Engineer: The target is a polymerase beta nucleotidyltransferase domain-containing protein from Candidatus Berkelbacteria: MNLSQIKKKVIPILKSRQIAKAAIFGSYADRSSNKQSDIDILIDFGKNKHKKSLLDLIGLEQELTDATQTKVDLITYGSIYPPLKETIAKQQKTIL

The starting design is an 82-residue minibinder: MFKDLFDEAEKALEKAFETGDIREAIREIIKIIKKSDLDSSITSKMVSKFKFVLDNGDDKHFDKLVPALKRLFKEYEKEQEQ

Backbone model:
Amino acid sequence: MNLSQIKKKVIPILKSRQIAKAAIFGSYADRSSNKQSDIDILIDFGKNKHKKSLLDLIGLEQELTDATQTKVDLITYGSIYPPLKETIAKQQKTIL
Amino acid sequence: MFKDLFDEAEKALEKAFETGDIREAIREIIKIIKKSDLDSSITSKMVSKFKFVLDNGDDKHFDKLVPALKRLFKEYEKEQEQ
């Protein structure tokens, strides 16, 4: 599955969940992905972020995994582990 | 060694269930992950996910949080083994 196909499946789901902002990072962003690669996505829950729990994050992750038939791994912009920030800034591809 | 990582994390969660101090358990889990032999790309994502729990500070769902954390640990261990 290429980046364009991933975006077509992912964006409608993110919009239905009122996600304000999203980007792909990792191997799908730098085109080093293979069939075993996870789809790494950054999201921002936006206005509702203070109401969101780990259960909400995992639930959305599973919905995206089901839609893409590829394991999706979600993290949020506000909680990025700092050593990862530079890598993400260089490679991220905004999708929403 | 992944079994040892799970055992340590599980102990931290069990203690948090007894004391009610979930934030301390999550901090301990993050320390355990950072010292592990896991690939750095996996540890960075794991820490980001557990940091989300700390930053959102929602401990009123404690009874559901522990199973969710255990599931998350198993998913990343599976990713490491691929």

How does it sit?

Analyst: All structures and binding effects here come from computation, not measurement. The binder leans mainly on helices 3 and 4. Its F52 nestles among target F45, L54, L57 and T76, while its K49 pairs with target E61 and D73. Binder E75 and E79 lie near target acids.

Engineer: Does K45M+R71L+E75I make a better or a worse binder?

Analyst: A far worse one, by prediction. Binder K45 paired with target D40 and D73, R71 hydrogen-bonded to target Q62, and E75 paired with target K71. Greasy side chains cannot make those bonds, which may matter, but the variant has no reliable placement to inspect.

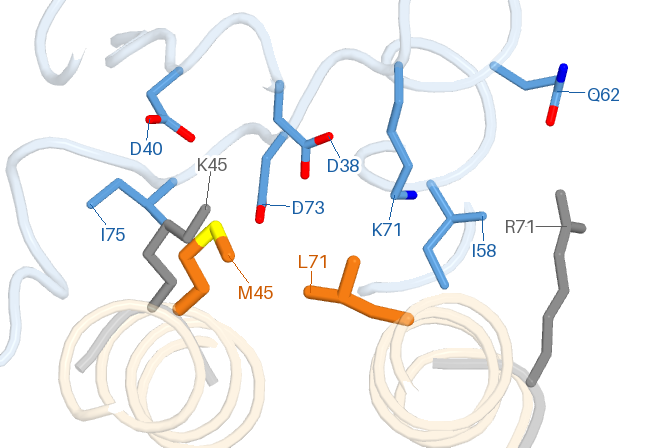
K45M and R71L overlaid on the earlier pose near target D40, D73 and Q62, with old side chains gray, new ones orange and target residues blue. Each close-up shows one of several predicted models, with close polar atoms joined by dashes; the text follows the consensus of the predictions, so the two can differ.

Engineer: How is binding affected by V47I+R71L+E75K?

Analyst: Positively, in the prediction, so this becomes the running best. In helix 4, K75 turns a likely repulsion into salt bridges with target E61 and D73, and L71 trades the bond to target Q62 for packing on I58. Binder I47 still rests on target Y81. The charge reversal plausibly helps, though it isn't isolated.

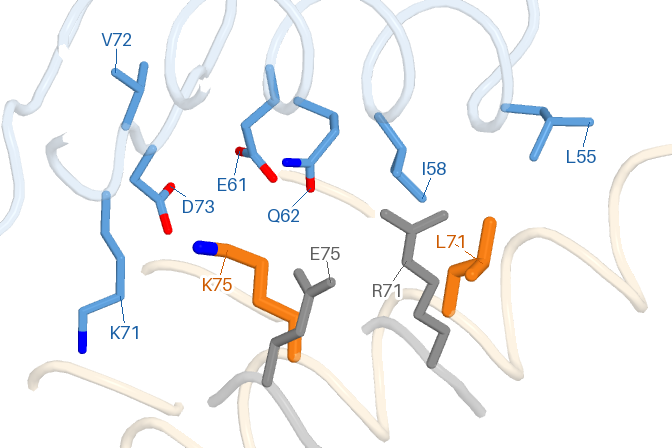
E75K and R71L beside target I58, E61, Q62 and D73.

Engineer: Rank S48M against the running best: which binds more strongly?

Analyst: Neither; they are predicted to be equivalent. In helix 3, methionine keeps the contact with target I75 and adds packing on I80 and Y81, but gives up serine's hydrogen bond to the Y81 backbone. These may cancel, and serine stays.

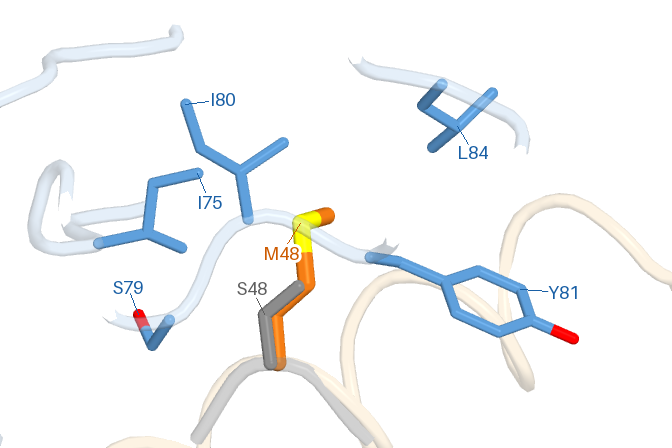
S48M among target I75, I80 and Y81.

Engineer: Is the binder better or worse with K64I?

Analyst: Neither; its modelled binding stays comparable. Lysine in helix 4 touches target S53 and L55, isoleucine only L55. A greasier side chain seems to add little here, so K64 remains.

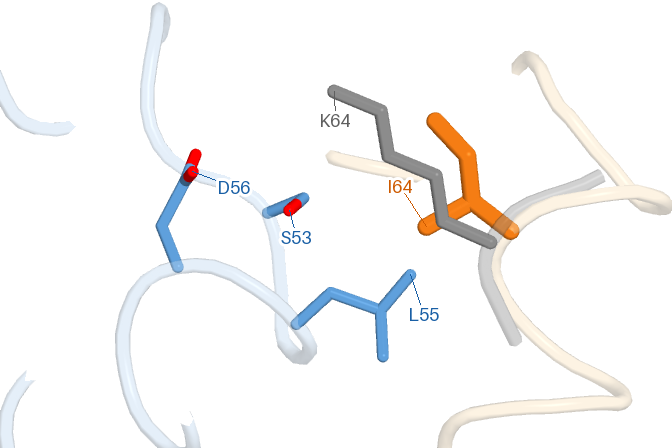
K64I near target S53 and L55.

Engineer: What does S48M+K51S+N56S do to binding?

Analyst: It is predicted to strengthen it, making a new running best. M48 again covers target I75, I80 and Y81. Binder K51 lay along target S79 through P82, whereas serine touches only S79. Binder S56 exchanges a bond to the target K52 backbone for contact with target K49. Since S48M alone changed little, the smaller neighbours may let helix 3 settle better.

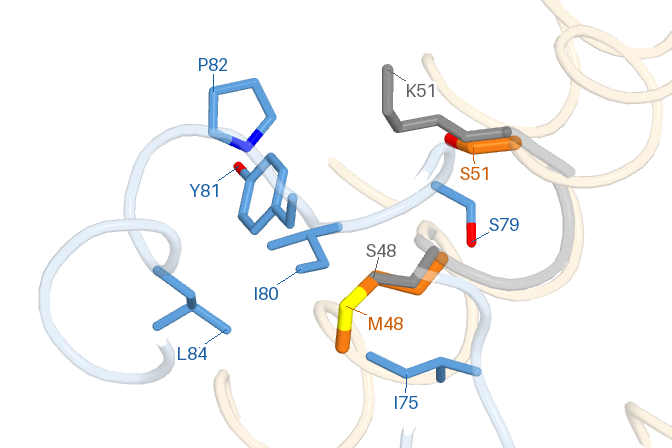
S48M and K51S along target I75 and S79 through P82.

Engineer: Which binds more strongly, K49A+D55N+D58E or the running best?

Analyst: The running best, by a wide computed margin. Alanine loses binder K49's salt bridges to target E61 and D73 and its bond to the L74 backbone. N55 gives up a salt bridge to target K49, while E58 largely preserves its loop contacts. Lost charge pairing is the likeliest cause.

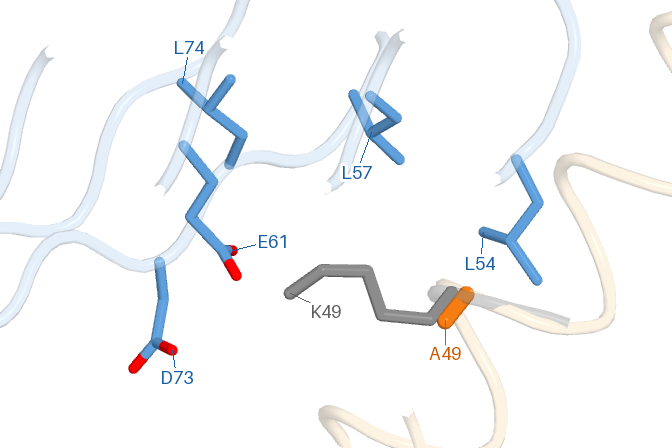
K49A facing target E61, D73 and L74.

Engineer: Would D55Y+D58I+A68F give a better or a worse binder?

Analyst: A much worse one is expected, with no dependable bound arrangement. Binder D55 paired with target K49, D58 bonded to the target L54 backbone, and A68 sat against target L54 and L55. Bulkier replacements may crowd these spots, but their effects can't be separated.

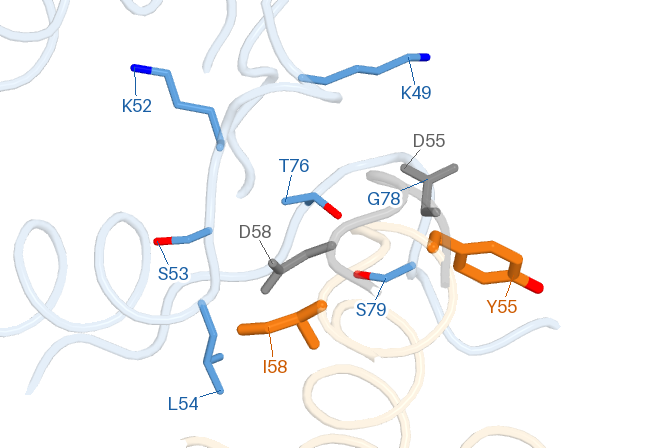
D55Y and D58I near target K49, S53 and L54.

Engineer: How does E79P affect binding?

Analyst: Negatively, as modelled. It removes an acid from beside target D38 and D73, but proline makes no lasting contact. It also lacks a backbone NH and may disturb the end of helix 4.

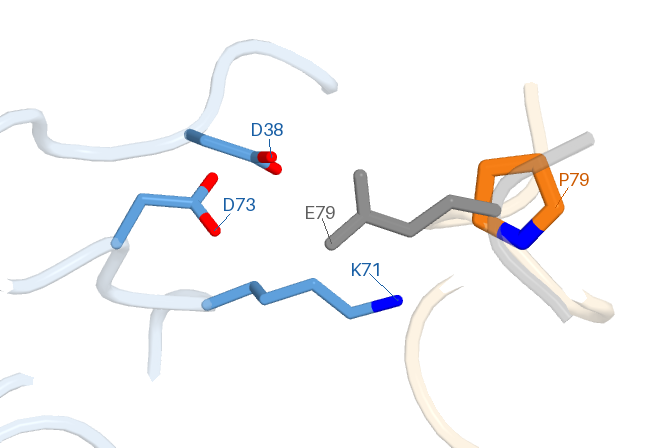
E79P near target D38, K71 and D73.

Engineer: How does L72V rank against the running best?

Analyst: They look equivalent in the prediction. Leucine in helix 4 packs against target L54 and I58, which the shorter valine only grazes. Some slack seems tolerable, but L72 stays.

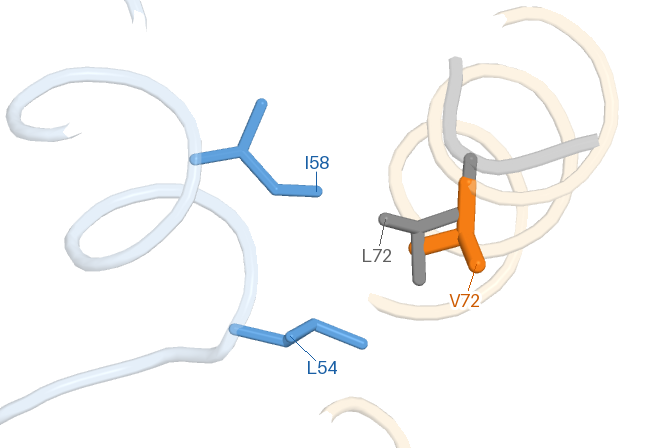
L72V opposite target L54 and I58.

Engineer: Is F52L+L72F+Q82E better or worse?

Analyst: Far worse, with no convincing complex predicted. Binder F52's ring filled the site around target F45, L57 and T76, which leucine may underfill. Phenylalanine at 72 could crowd target L54 and I58, while binder Q82 hardly reached the target. No single replacement can be blamed.

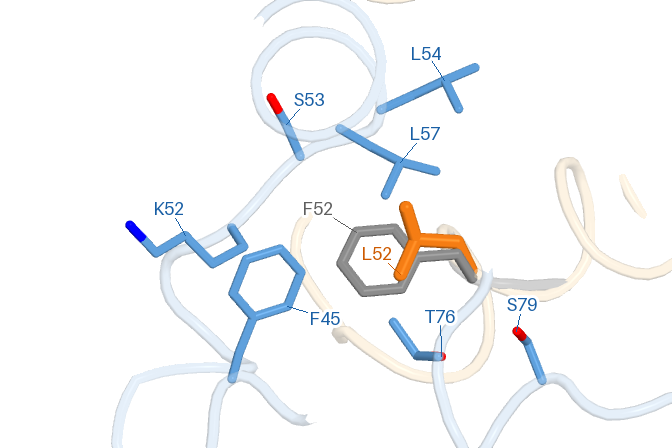
F52L among target F45, L54, L57 and T76.

Engineer: What happens to binding with K34W+S56D+L72E?

Analyst: It is predicted to fall sharply, and the placement becomes uncertain. Binder K34 only brushed target Y81, and S56 touched target K49. L72E is a natural suspect, since it would put a charge against the greasy target L54 and I58, but that is inference.

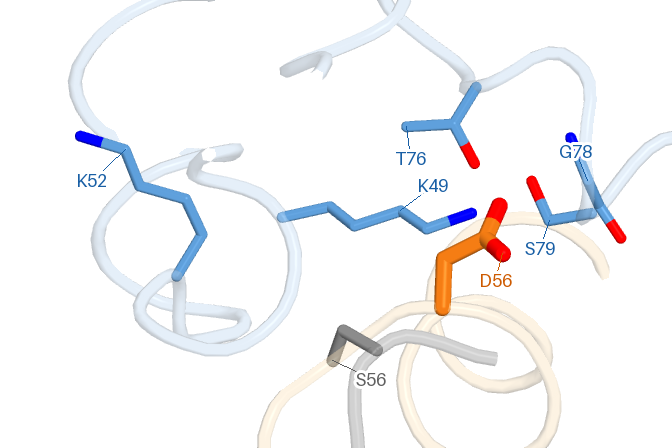
S56D near target K49 and K52.

Engineer: Between D39P+S44A+D63N and the running best, which is stronger?

Analyst: Neither, by prediction, so these aren't kept. Binder positions 39 and 63 have no persistent target contact before or after, and alanine at 44 touches target Y81 as serine did.

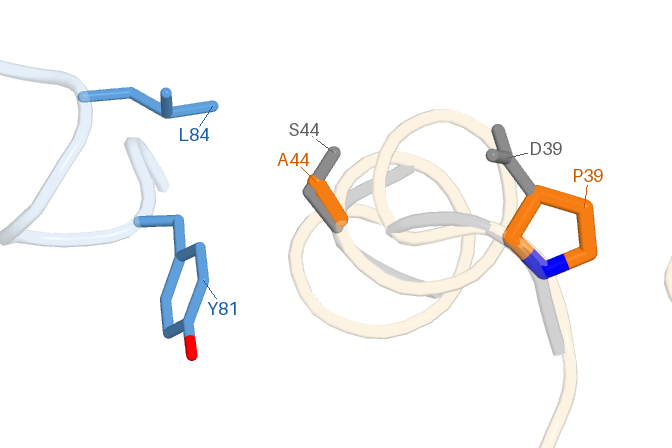
S44A and D39P, shown with target Y81 and L84.

Engineer: Does M48Y+S56Q+A68L make the binder better or worse?

Analyst: Much worse, as computed. Y48 retains methionine's packing partners but loses the backbone bond to target S79. Q56 gains bonds to the backbone of target K49 and K52, while L68 keeps target L55 but loses L54. Binder S44 and I47 also leave target Y81, suggesting the added bulk shifts the fit.

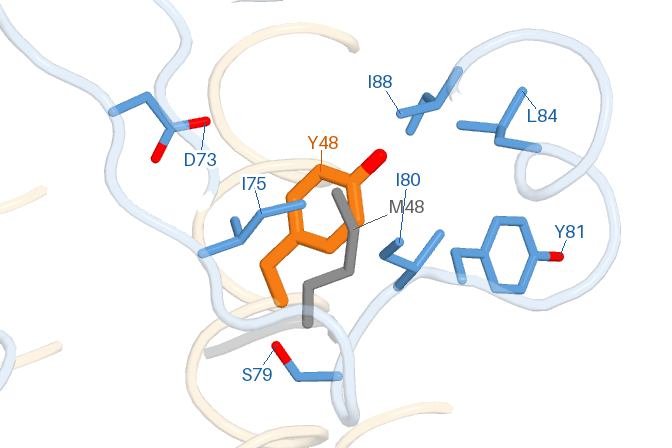
M48Y beside target I75, S79, I80 and Y81.

Engineer: How is binding affected by P67K?

Analyst: Predicted binding improves, and this becomes the running best. Proline scarcely reached target L55, whereas lysine packs against it, presumably with its hydrocarbon stem. Removing proline may also steady helix 4.

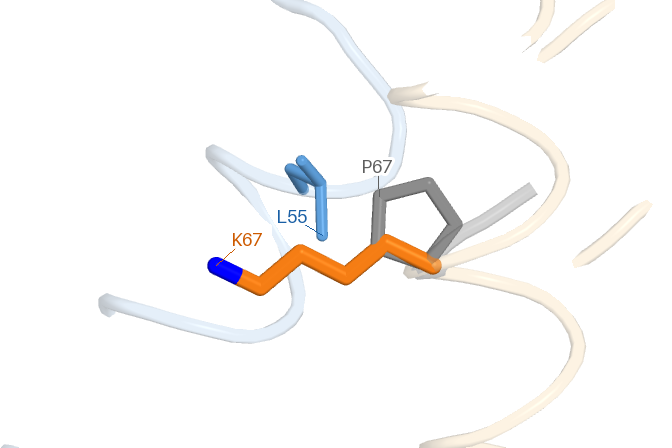
P67K next to target L55.

Engineer: Rank K67R against the running best.

Analyst: They come out level in the prediction. Arginine also lies against target L55, suggesting either long side chain serves. Lysine stays.

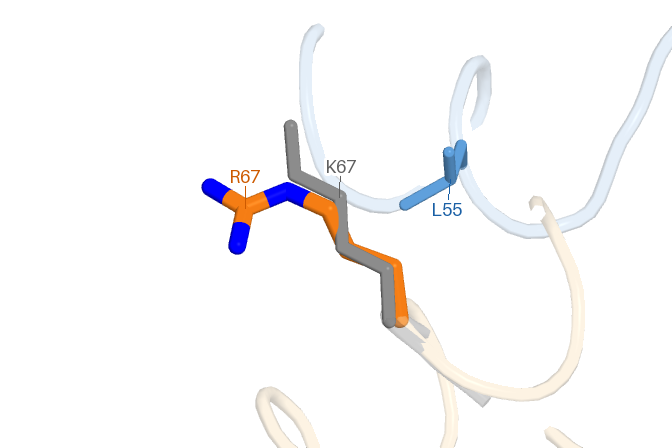
K67R next to target L55.

Engineer: Does D58A+E79L make a better or a worse binder?

Analyst: A better one, by prediction, and both are kept. In the loop, A58 retains contact with target K51 and K52 but loses H50. L79 removes the acid near target D38 and D73 and packs on target K71. Unlike proline, leucine suits a helix, which may explain the contrast, though D58A could contribute.

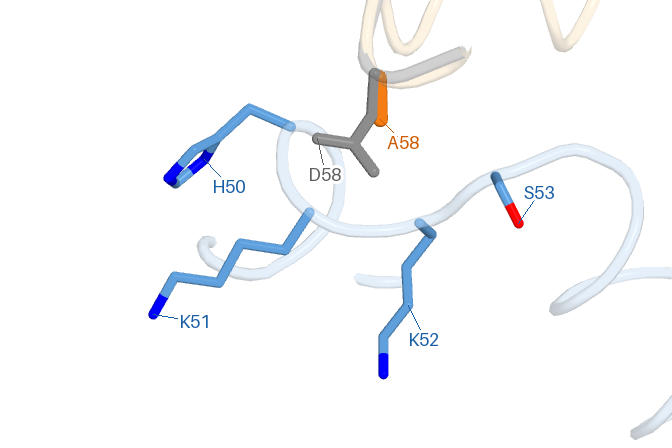
D58A alongside target H50, K51 and K52.

Engineer: Which design is best overall?

Analyst: That last one, carrying V47I+S48M+K51S+N56S+D58A+P67K+R71L+E75K+E79L. It is predicted to bind far better than the start, with a confidently modelled interface: MFKDLFDEAEKALEKAFETGDIREAIREIIKIIKKSDLDSSITSKMIMKFSFVLDSGADKHFDKLVKALKLLFKKYEKLQEQ

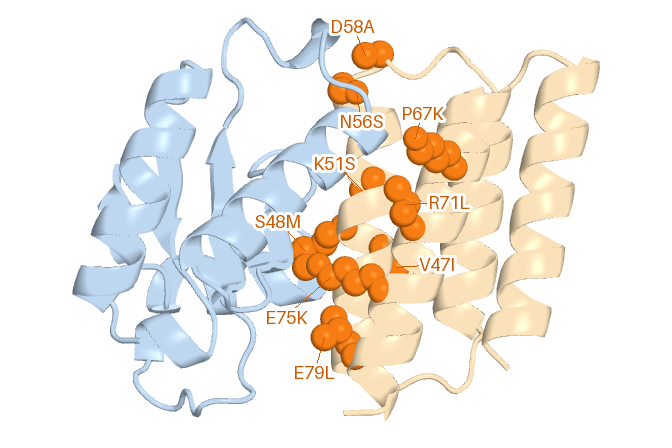
The final complex, with the target pale blue, the binder pale orange and side chains changed from the start as orange spheres.

Engineer: What does this target want from a binder?

Analyst: The predictions favor lysines at binder positions 45, 49 and 75, facing the target's acidic D38, D40, E61 and D73, with uncharged L79 nearby and binder D55 pairing with target K49. They favor aromatic F52 by target F45 and L57, I47 and M48 against target Y81, and small residues at binder 51, 56 and 68. Binder L71 and L72 cover target I58, and a long side chain at 67 reaches target L55.

They disfavor proline at binder 67 or 79. Stripping the lysines at 45 or 49, adding bulk at 48, 55 or 68, shrinking F52 and charging position 72 also look risky, although those warnings all come from combined replacements.